The target was UPF0235 protein H7Z11_02255, from Leptolyngbyaceae.

Target sequence: MSILSVKVKPNARQQAMLYEDDGSLTVQLKASPVDGKANQELIQLLAEAFDVPKASVRIKTGSASKLKRIEIDR

Starting binder sequence: MERRVTYAGRDLTIRYRRRGDRWDVAVEVPGSPITYFFYLDERGRLLSPAAAAIMSRLHRDLLAAASEVVREAVAAEQ

A model of the two together, with the target as the first chain:
């Protein structure tokens, strides 16, 4: 089980993942932040990138914020 | 700078650029819409070793390929 600090940049042209030098993760998403679409894309992207089921990826805090705490069971 | 390398059975496109004391590296993986970015030192190591603890096996393979490219680029400057 891992807890990640993730900064989300929605409305991007491409999906991207950056390992920051402070140990956090910055993620670019194509989806807009409305109606939970960015959160849904974030979960799918992290599940794919870390090779885990979507159910293993949970937003712990910051659901309405660009700065999120994400739990990944792996 | 850009190189195409084969690592761990994957044909990767790796873009890299020195920014002072660090190297900015972008890795593109065939079949993936995600571009993976790393900040590496001149020895090809992550500037923050804490990030390594959360990496999947795929991400460690991408890092290893990026690291090799940086080490070769640094050697060529000498």
């Amino acid at each position: 089980m891992s807890i990640l600090s993730v900064k989300v940049k929605p409305n991007a042209r491409q999906q991207a993942m950056l390992y920051e030098d402070d140990g956090s993760l910055t993620v670019q998403l194509k989806a807009s932040p409305v109606d939970g679409k960015a959160n849904q894309e974030l979960i799918q992207l992290l599940a794919e990138a870390f090779d885990v089921p979507k159910a293993s990826v949970r937003i712990k805090t910051g659901s309405a914020s660009k700065l999120k705490r994400i739990e990944i069971d792996r | 700078m850009e190189r195409r390398v084969t690592y761990a059975g994957r044909d990767l496109t790796i873009r890299y650029r020195r920014r002072g004391d660090r190297w900015d590296v972008a890795v593109e993986v065939p079949g993936s819409p995600i571009t993976y970015f790393f900040y590496l030192d001149e020895r090809g190591r992550l500037l923050s070793p804490a990030a390594a603890a959360i990496m999947s096996r795929l991400h460690r393979d991408l890092l290893a390929a990026a690291s090799e490219v940086v080490r070769e680029a640094v050697a060529a400057e000498q």

All structures and effects described here were computed, and none was measured experimentally.

The first variant, Y39N, ranked about level with the starting design, which remained the running best. On the binder's fourth strand, Y39 had packed against target L18, whereas asparagine only grazed target D21. Binder R22 gained a salt bridge to D21, which may have offset the lost packing.

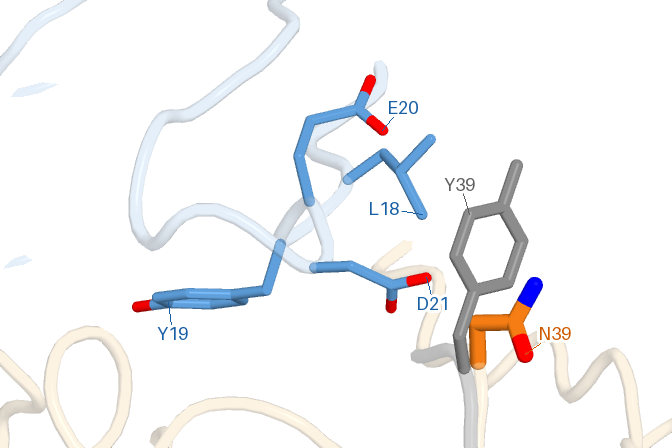
Y39N is shown near target L18, Y19, E20 and D21, with the old side chain in gray, the new one in orange and target residues in blue. Here and below, any dashes link polar atoms that lie close in one sampled model; a bond that most other predictions lack is treated as absent in the text.

Y36N, on the same strand, scored below the running best. The tyrosine had rested on target M17, which the smaller, polar asparagine hardly reached. Binder H59 also lost its hydrogen bond to target Y19 and its packing on F50, suggesting that the ring supported neighbouring contacts as well as covering the methionine.

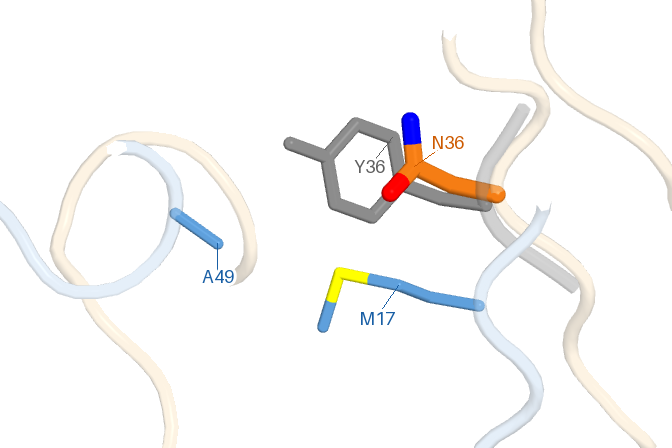
Y36N is shown beside target M17 and A49.

The predicted effect of M55Y was negative. Like the methionine in this binder loop, tyrosine packed on target Y19, and its backbone added a hydrogen bond to target R74. However, binder I54 shifted from target Y19 to F50, so the rigid ring may have fitted less well than the flexible chain.

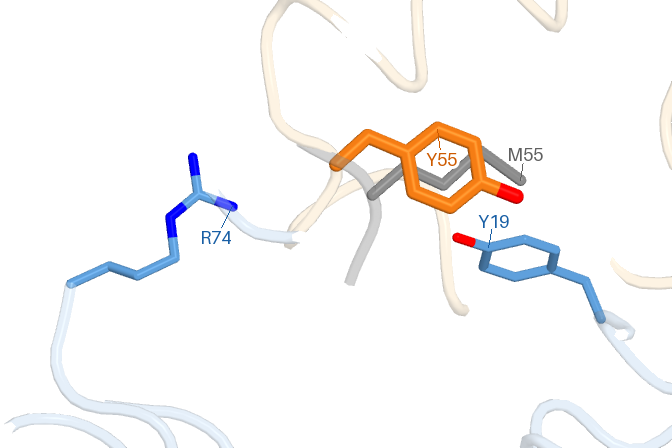
M55Y is shown with target Y19 and R74.

F37A came out ahead in the prediction and became the running best. Phenylalanine on the fourth strand had packed against target A16 and L18. Alanine retained the L18 contact and the backbone hydrogen bonds to target M17 and Y19. Binder T35 now packed on target A16, and binder Y39 on target E20. Removing the bulky ring plausibly let the paired strands settle together.

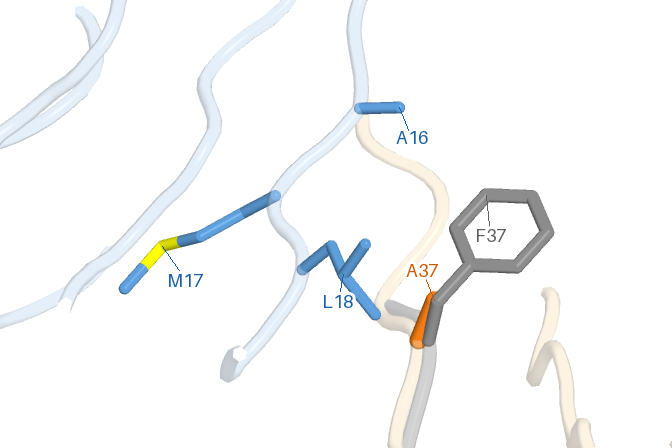
F37A is shown against target A16, M17 and L18.

Y36F+H59W ranked lower than the F37A design. Phenylalanine at binder position 36 kept contact with target A49 but lost M17. On the second helix, H59 had hydrogen-bonded to target Y19 and the backbone of A49, while tryptophan only packed, against target M17, Y19 and F50. Losing those polar anchors was a possible cost, although the changes were not tested separately.

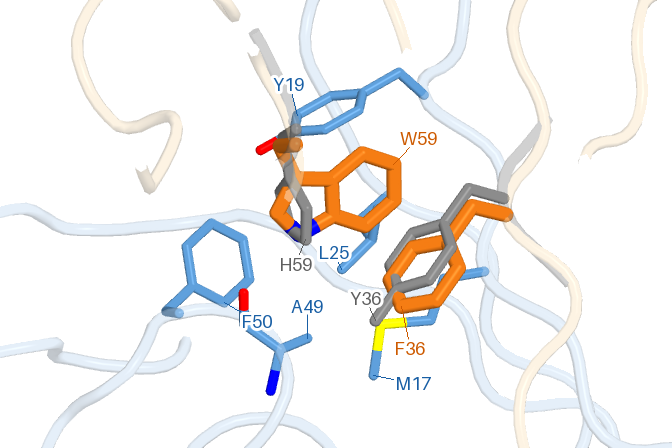
Y36F+H59W is shown among target M17, Y19, L25, A49 and F50.

I54E+M55L gave a predicted loss. On the binder's first helix, I54 had packed against target L4 and Y19. Glutamate kept L4 and added a hydrogen bond to target S2 and a salt bridge to R74, but gave up Y19, on which the new leucine still rested. Binder H59 also lost its bond to target A49. The new polar contacts may not have repaid the cost of placing a charge on a hydrophobic patch.

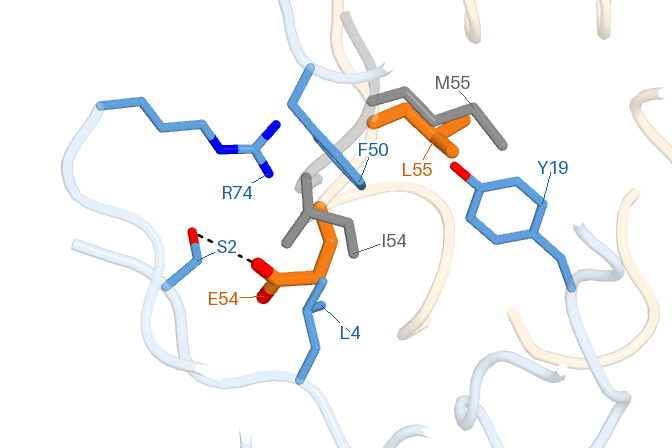
I54E+M55L is shown with target S2, L4, Y19, F50 and R74.

I34R+L47V, both in binder loops, scored below the running best. I34 had packed on target A16 and L45. Arginine retained L45, hydrogen-bonded to target Q15 and formed a salt bridge with E48, but left A16, as did binder T35. Valine touched target D21 just as leucine had. Exposed polar contacts were perhaps a poor exchange for nonpolar packing.

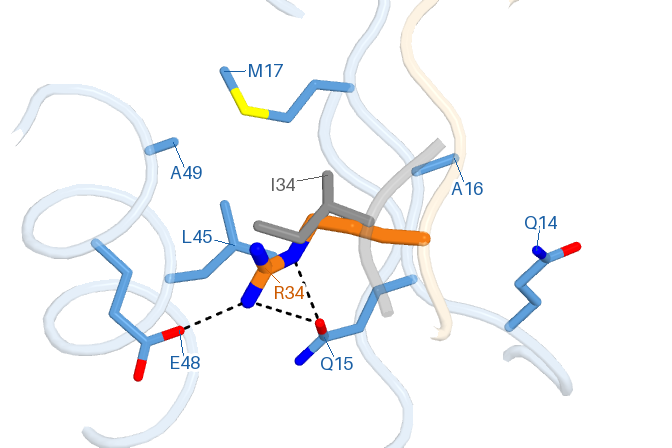
I34R is shown with target Q14, Q15, A16, M17, L45, E48 and A49.

P33Y+A37D came out far behind in the prediction. Binder loop position 33 barely met the target with either residue, and aspartate preserved alanine's backbone bonds and its contact with target L18. The contacts therefore did not explain the drop. A carboxylate against leucine would be costly to strip of water, but the tyrosine could also have contributed.

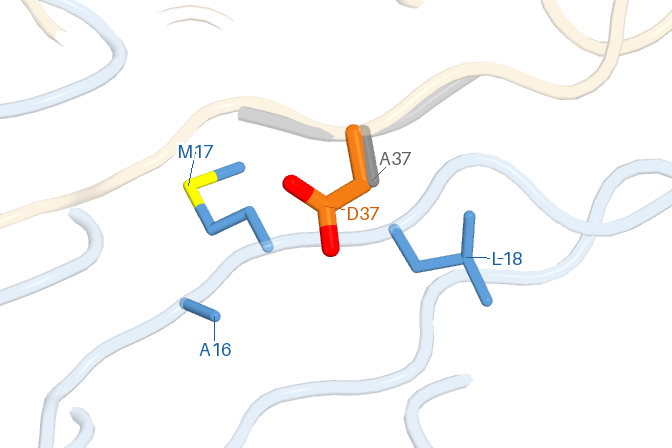
A37D is shown against target A16, M17 and L18.

I54H ranked lower than the running best. Histidine kept the packing on target L4 and the backbone hydrogen bond to R74 but, like glutamate, lost target Y19. This single change suggested that an aliphatic side chain suited the site better than a polar one.

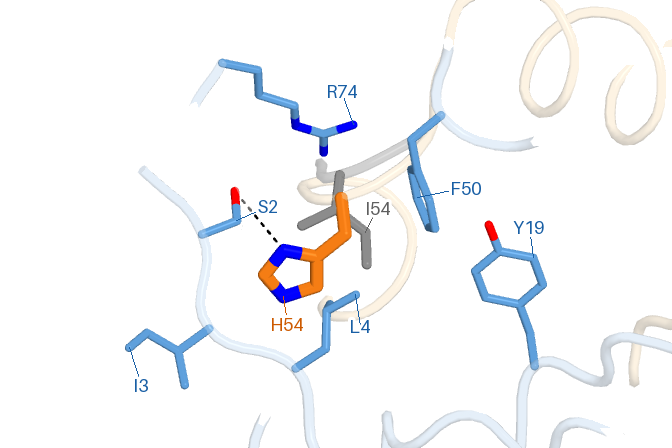
I54H is shown with target S2, I3, L4, Y19, F50 and R74.

P33Q+T35I produced a predicted gain, and both changes joined F37A in the running best. Glutamine, like proline, touched the target only lightly. On the strand, isoleucine kept threonine's backbone bonds to target Q15 and M17 and its packing on A16, and also reached Q14. Binder S32 gained a hydrogen bond to target E48, against which binder I34 now packed. Either the larger nonpolar side chain or a loop freed of proline could have been responsible.

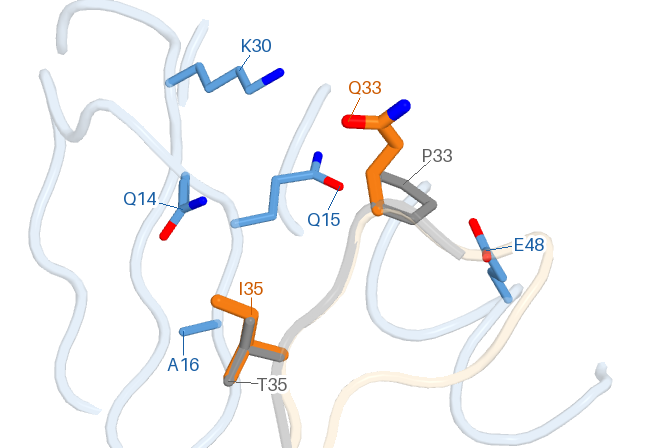
P33Q+T35I is shown near target Q14, Q15, A16, K30 and E48.

V29P+I34L scored far below this new running best. Binder position 29 made no lasting target contact in either form. Leucine at 34 kept target A16 and L45 but exchanged E48 for Q15. The bond from binder S32 to target E48 disappeared, as did the packing of binder Y36 on target A49 and binder A51 on target Y19. Proline's backbone constraint or leucine's different branching may have displaced the loop.

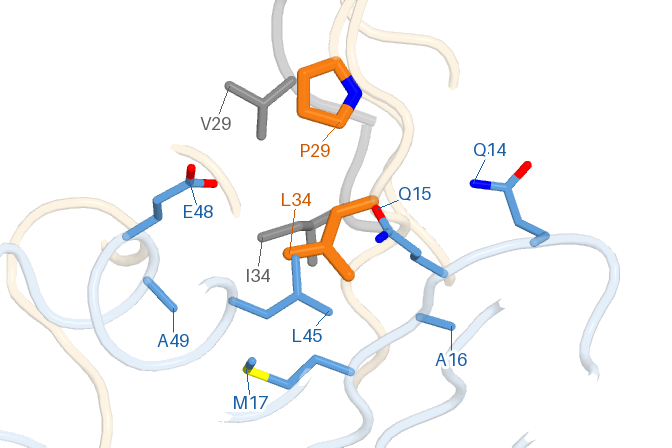
V29P+I34L is shown with target Q14, Q15, A16, M17, L45, E48 and A49.

H59Q brought a large predicted gain and was carried forward. Glutamine preserved histidine's hydrogen bonds to target Y19 and the A49 backbone and still packed on M17 and F50, though no longer on Y19 or A49. Binder S56 gained a hydrogen bond to the same A49 backbone. A flexible amide may have satisfied these partners with less strain than a ring. The contacts did not fully explain the size of the gain, since binder A37 lost its backbone bond to target Y19 and binder R60 approached the like-charged target R74.

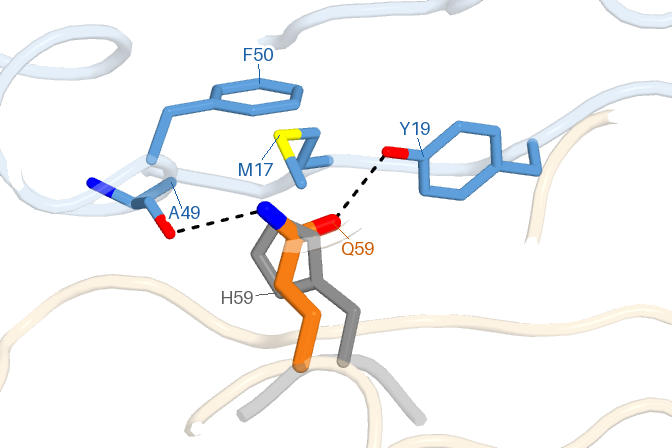
H59Q is shown with target M17, Y19, A49 and F50.

The predicted effect of A37F+F38I was negative. The restored phenylalanine again covered target A16, while binder I35 lost that contact and binder Y39 lost target E20. Position 38 was marginal to the interface with either residue. This mirrored F37A and was consistent with crowding at position 37, though a contribution from isoleucine could not be excluded.

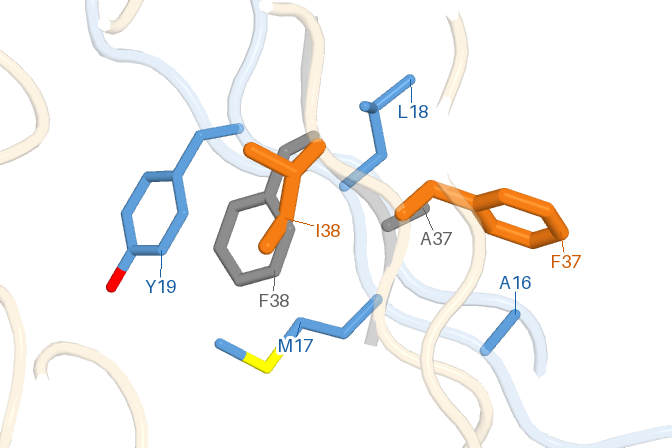
A37F+F38I is shown along target A16, M17, L18 and Y19.

I35V+Q59M came out behind in the prediction. Valine reproduced isoleucine's contacts. Methionine added packing on target Y19 and A49 but could not make glutamine's hydrogen bonds to them. Together with the tryptophan variant, this hinted that position 59 needed well-placed polar groups, although neither replacement was tested alone.

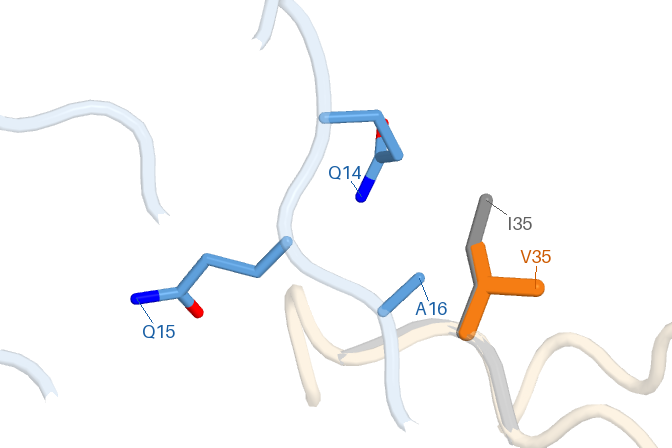
I35V is shown beside target Q14, Q15 and A16.

F38L made no appreciable difference to the ranking and was not retained. Phenylalanine on this strand had only brushed target L18 and Y19, and leucine brushed L18 alone. Contacts lost elsewhere, including that of binder Y39 with target E20, apparently mattered little.

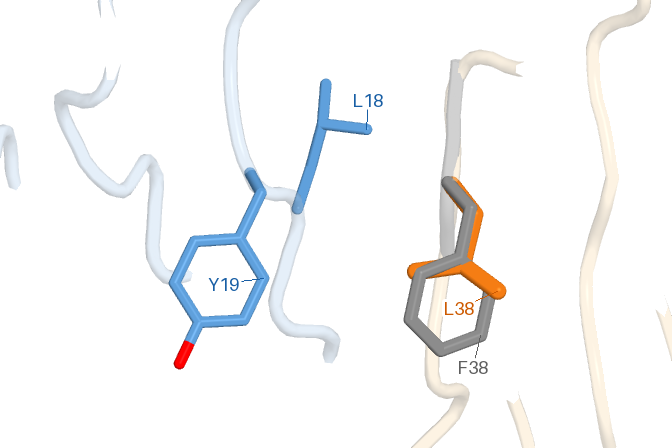
F38L is shown near target L18 and Y19.

F38L+Y39L also scored about level with the running best, which stood unchanged. Position 38 stayed peripheral, while leucine at 39 kept tyrosine's packing on target L18 but not on E20. As with Y39N, this end of the binder strand appeared tolerant of substitution.

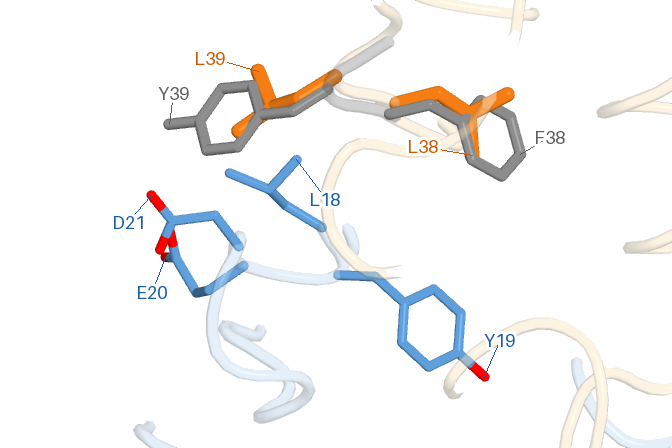
F38L+Y39L is shown with target L18, Y19, E20 and D21.

The best design overall carried P33Q+T35I+F37A+H59Q. It ranked far higher than the starting design, and its interface was predicted with confidence.

Final binder sequence: MERRVTYAGRDLTIRYRRRGDRWDVAVEVPGSQIIYAFYLDERGRLLSPAAAAIMSRLQRDLLAAASEVVREAVAAEQ

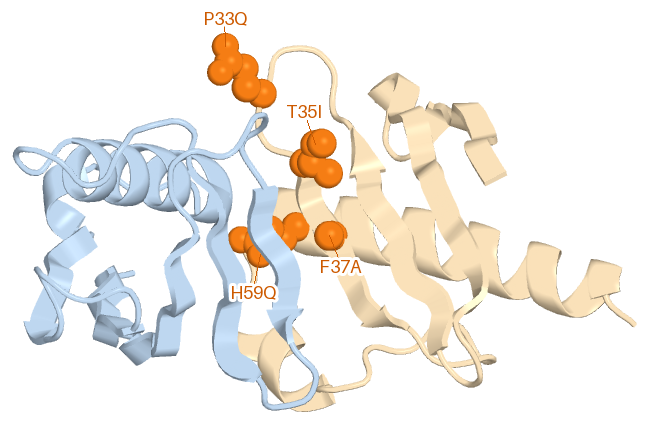
The final complex is shown with the target in pale blue, the binder in pale orange and the side chains that differ from the start as orange spheres.

The predictions favored a binder strand paired with the target backbone at Q15 and M17, with a small, uncharged residue at binder position 37 facing target L18. Around it, they favored tyrosine at 36 over target M17 and A49, and isoleucine at 34 against target L45 and E48. Isoleucine at 35, on target Q14 and A16, and glutamine at 33 were supported only as a pair. Beyond the strand, the preferred residues were isoleucine at 54 on target L4, methionine at 55 on target Y19 and, most clearly, glutamine at 59, hydrogen-bonded to target Y19 and the A49 backbone. Binder positions 38 and 39 tolerated change.

The predictions argued against bulk at 37, a small polar residue at 36, polar replacements at 54 and tyrosine at 55. With less certainty, because the changes came in pairs, they also disfavored charge at 34 or 37, proline at 29 alongside leucine at 34, and side chains at 59 that traded hydrogen bonds for packing.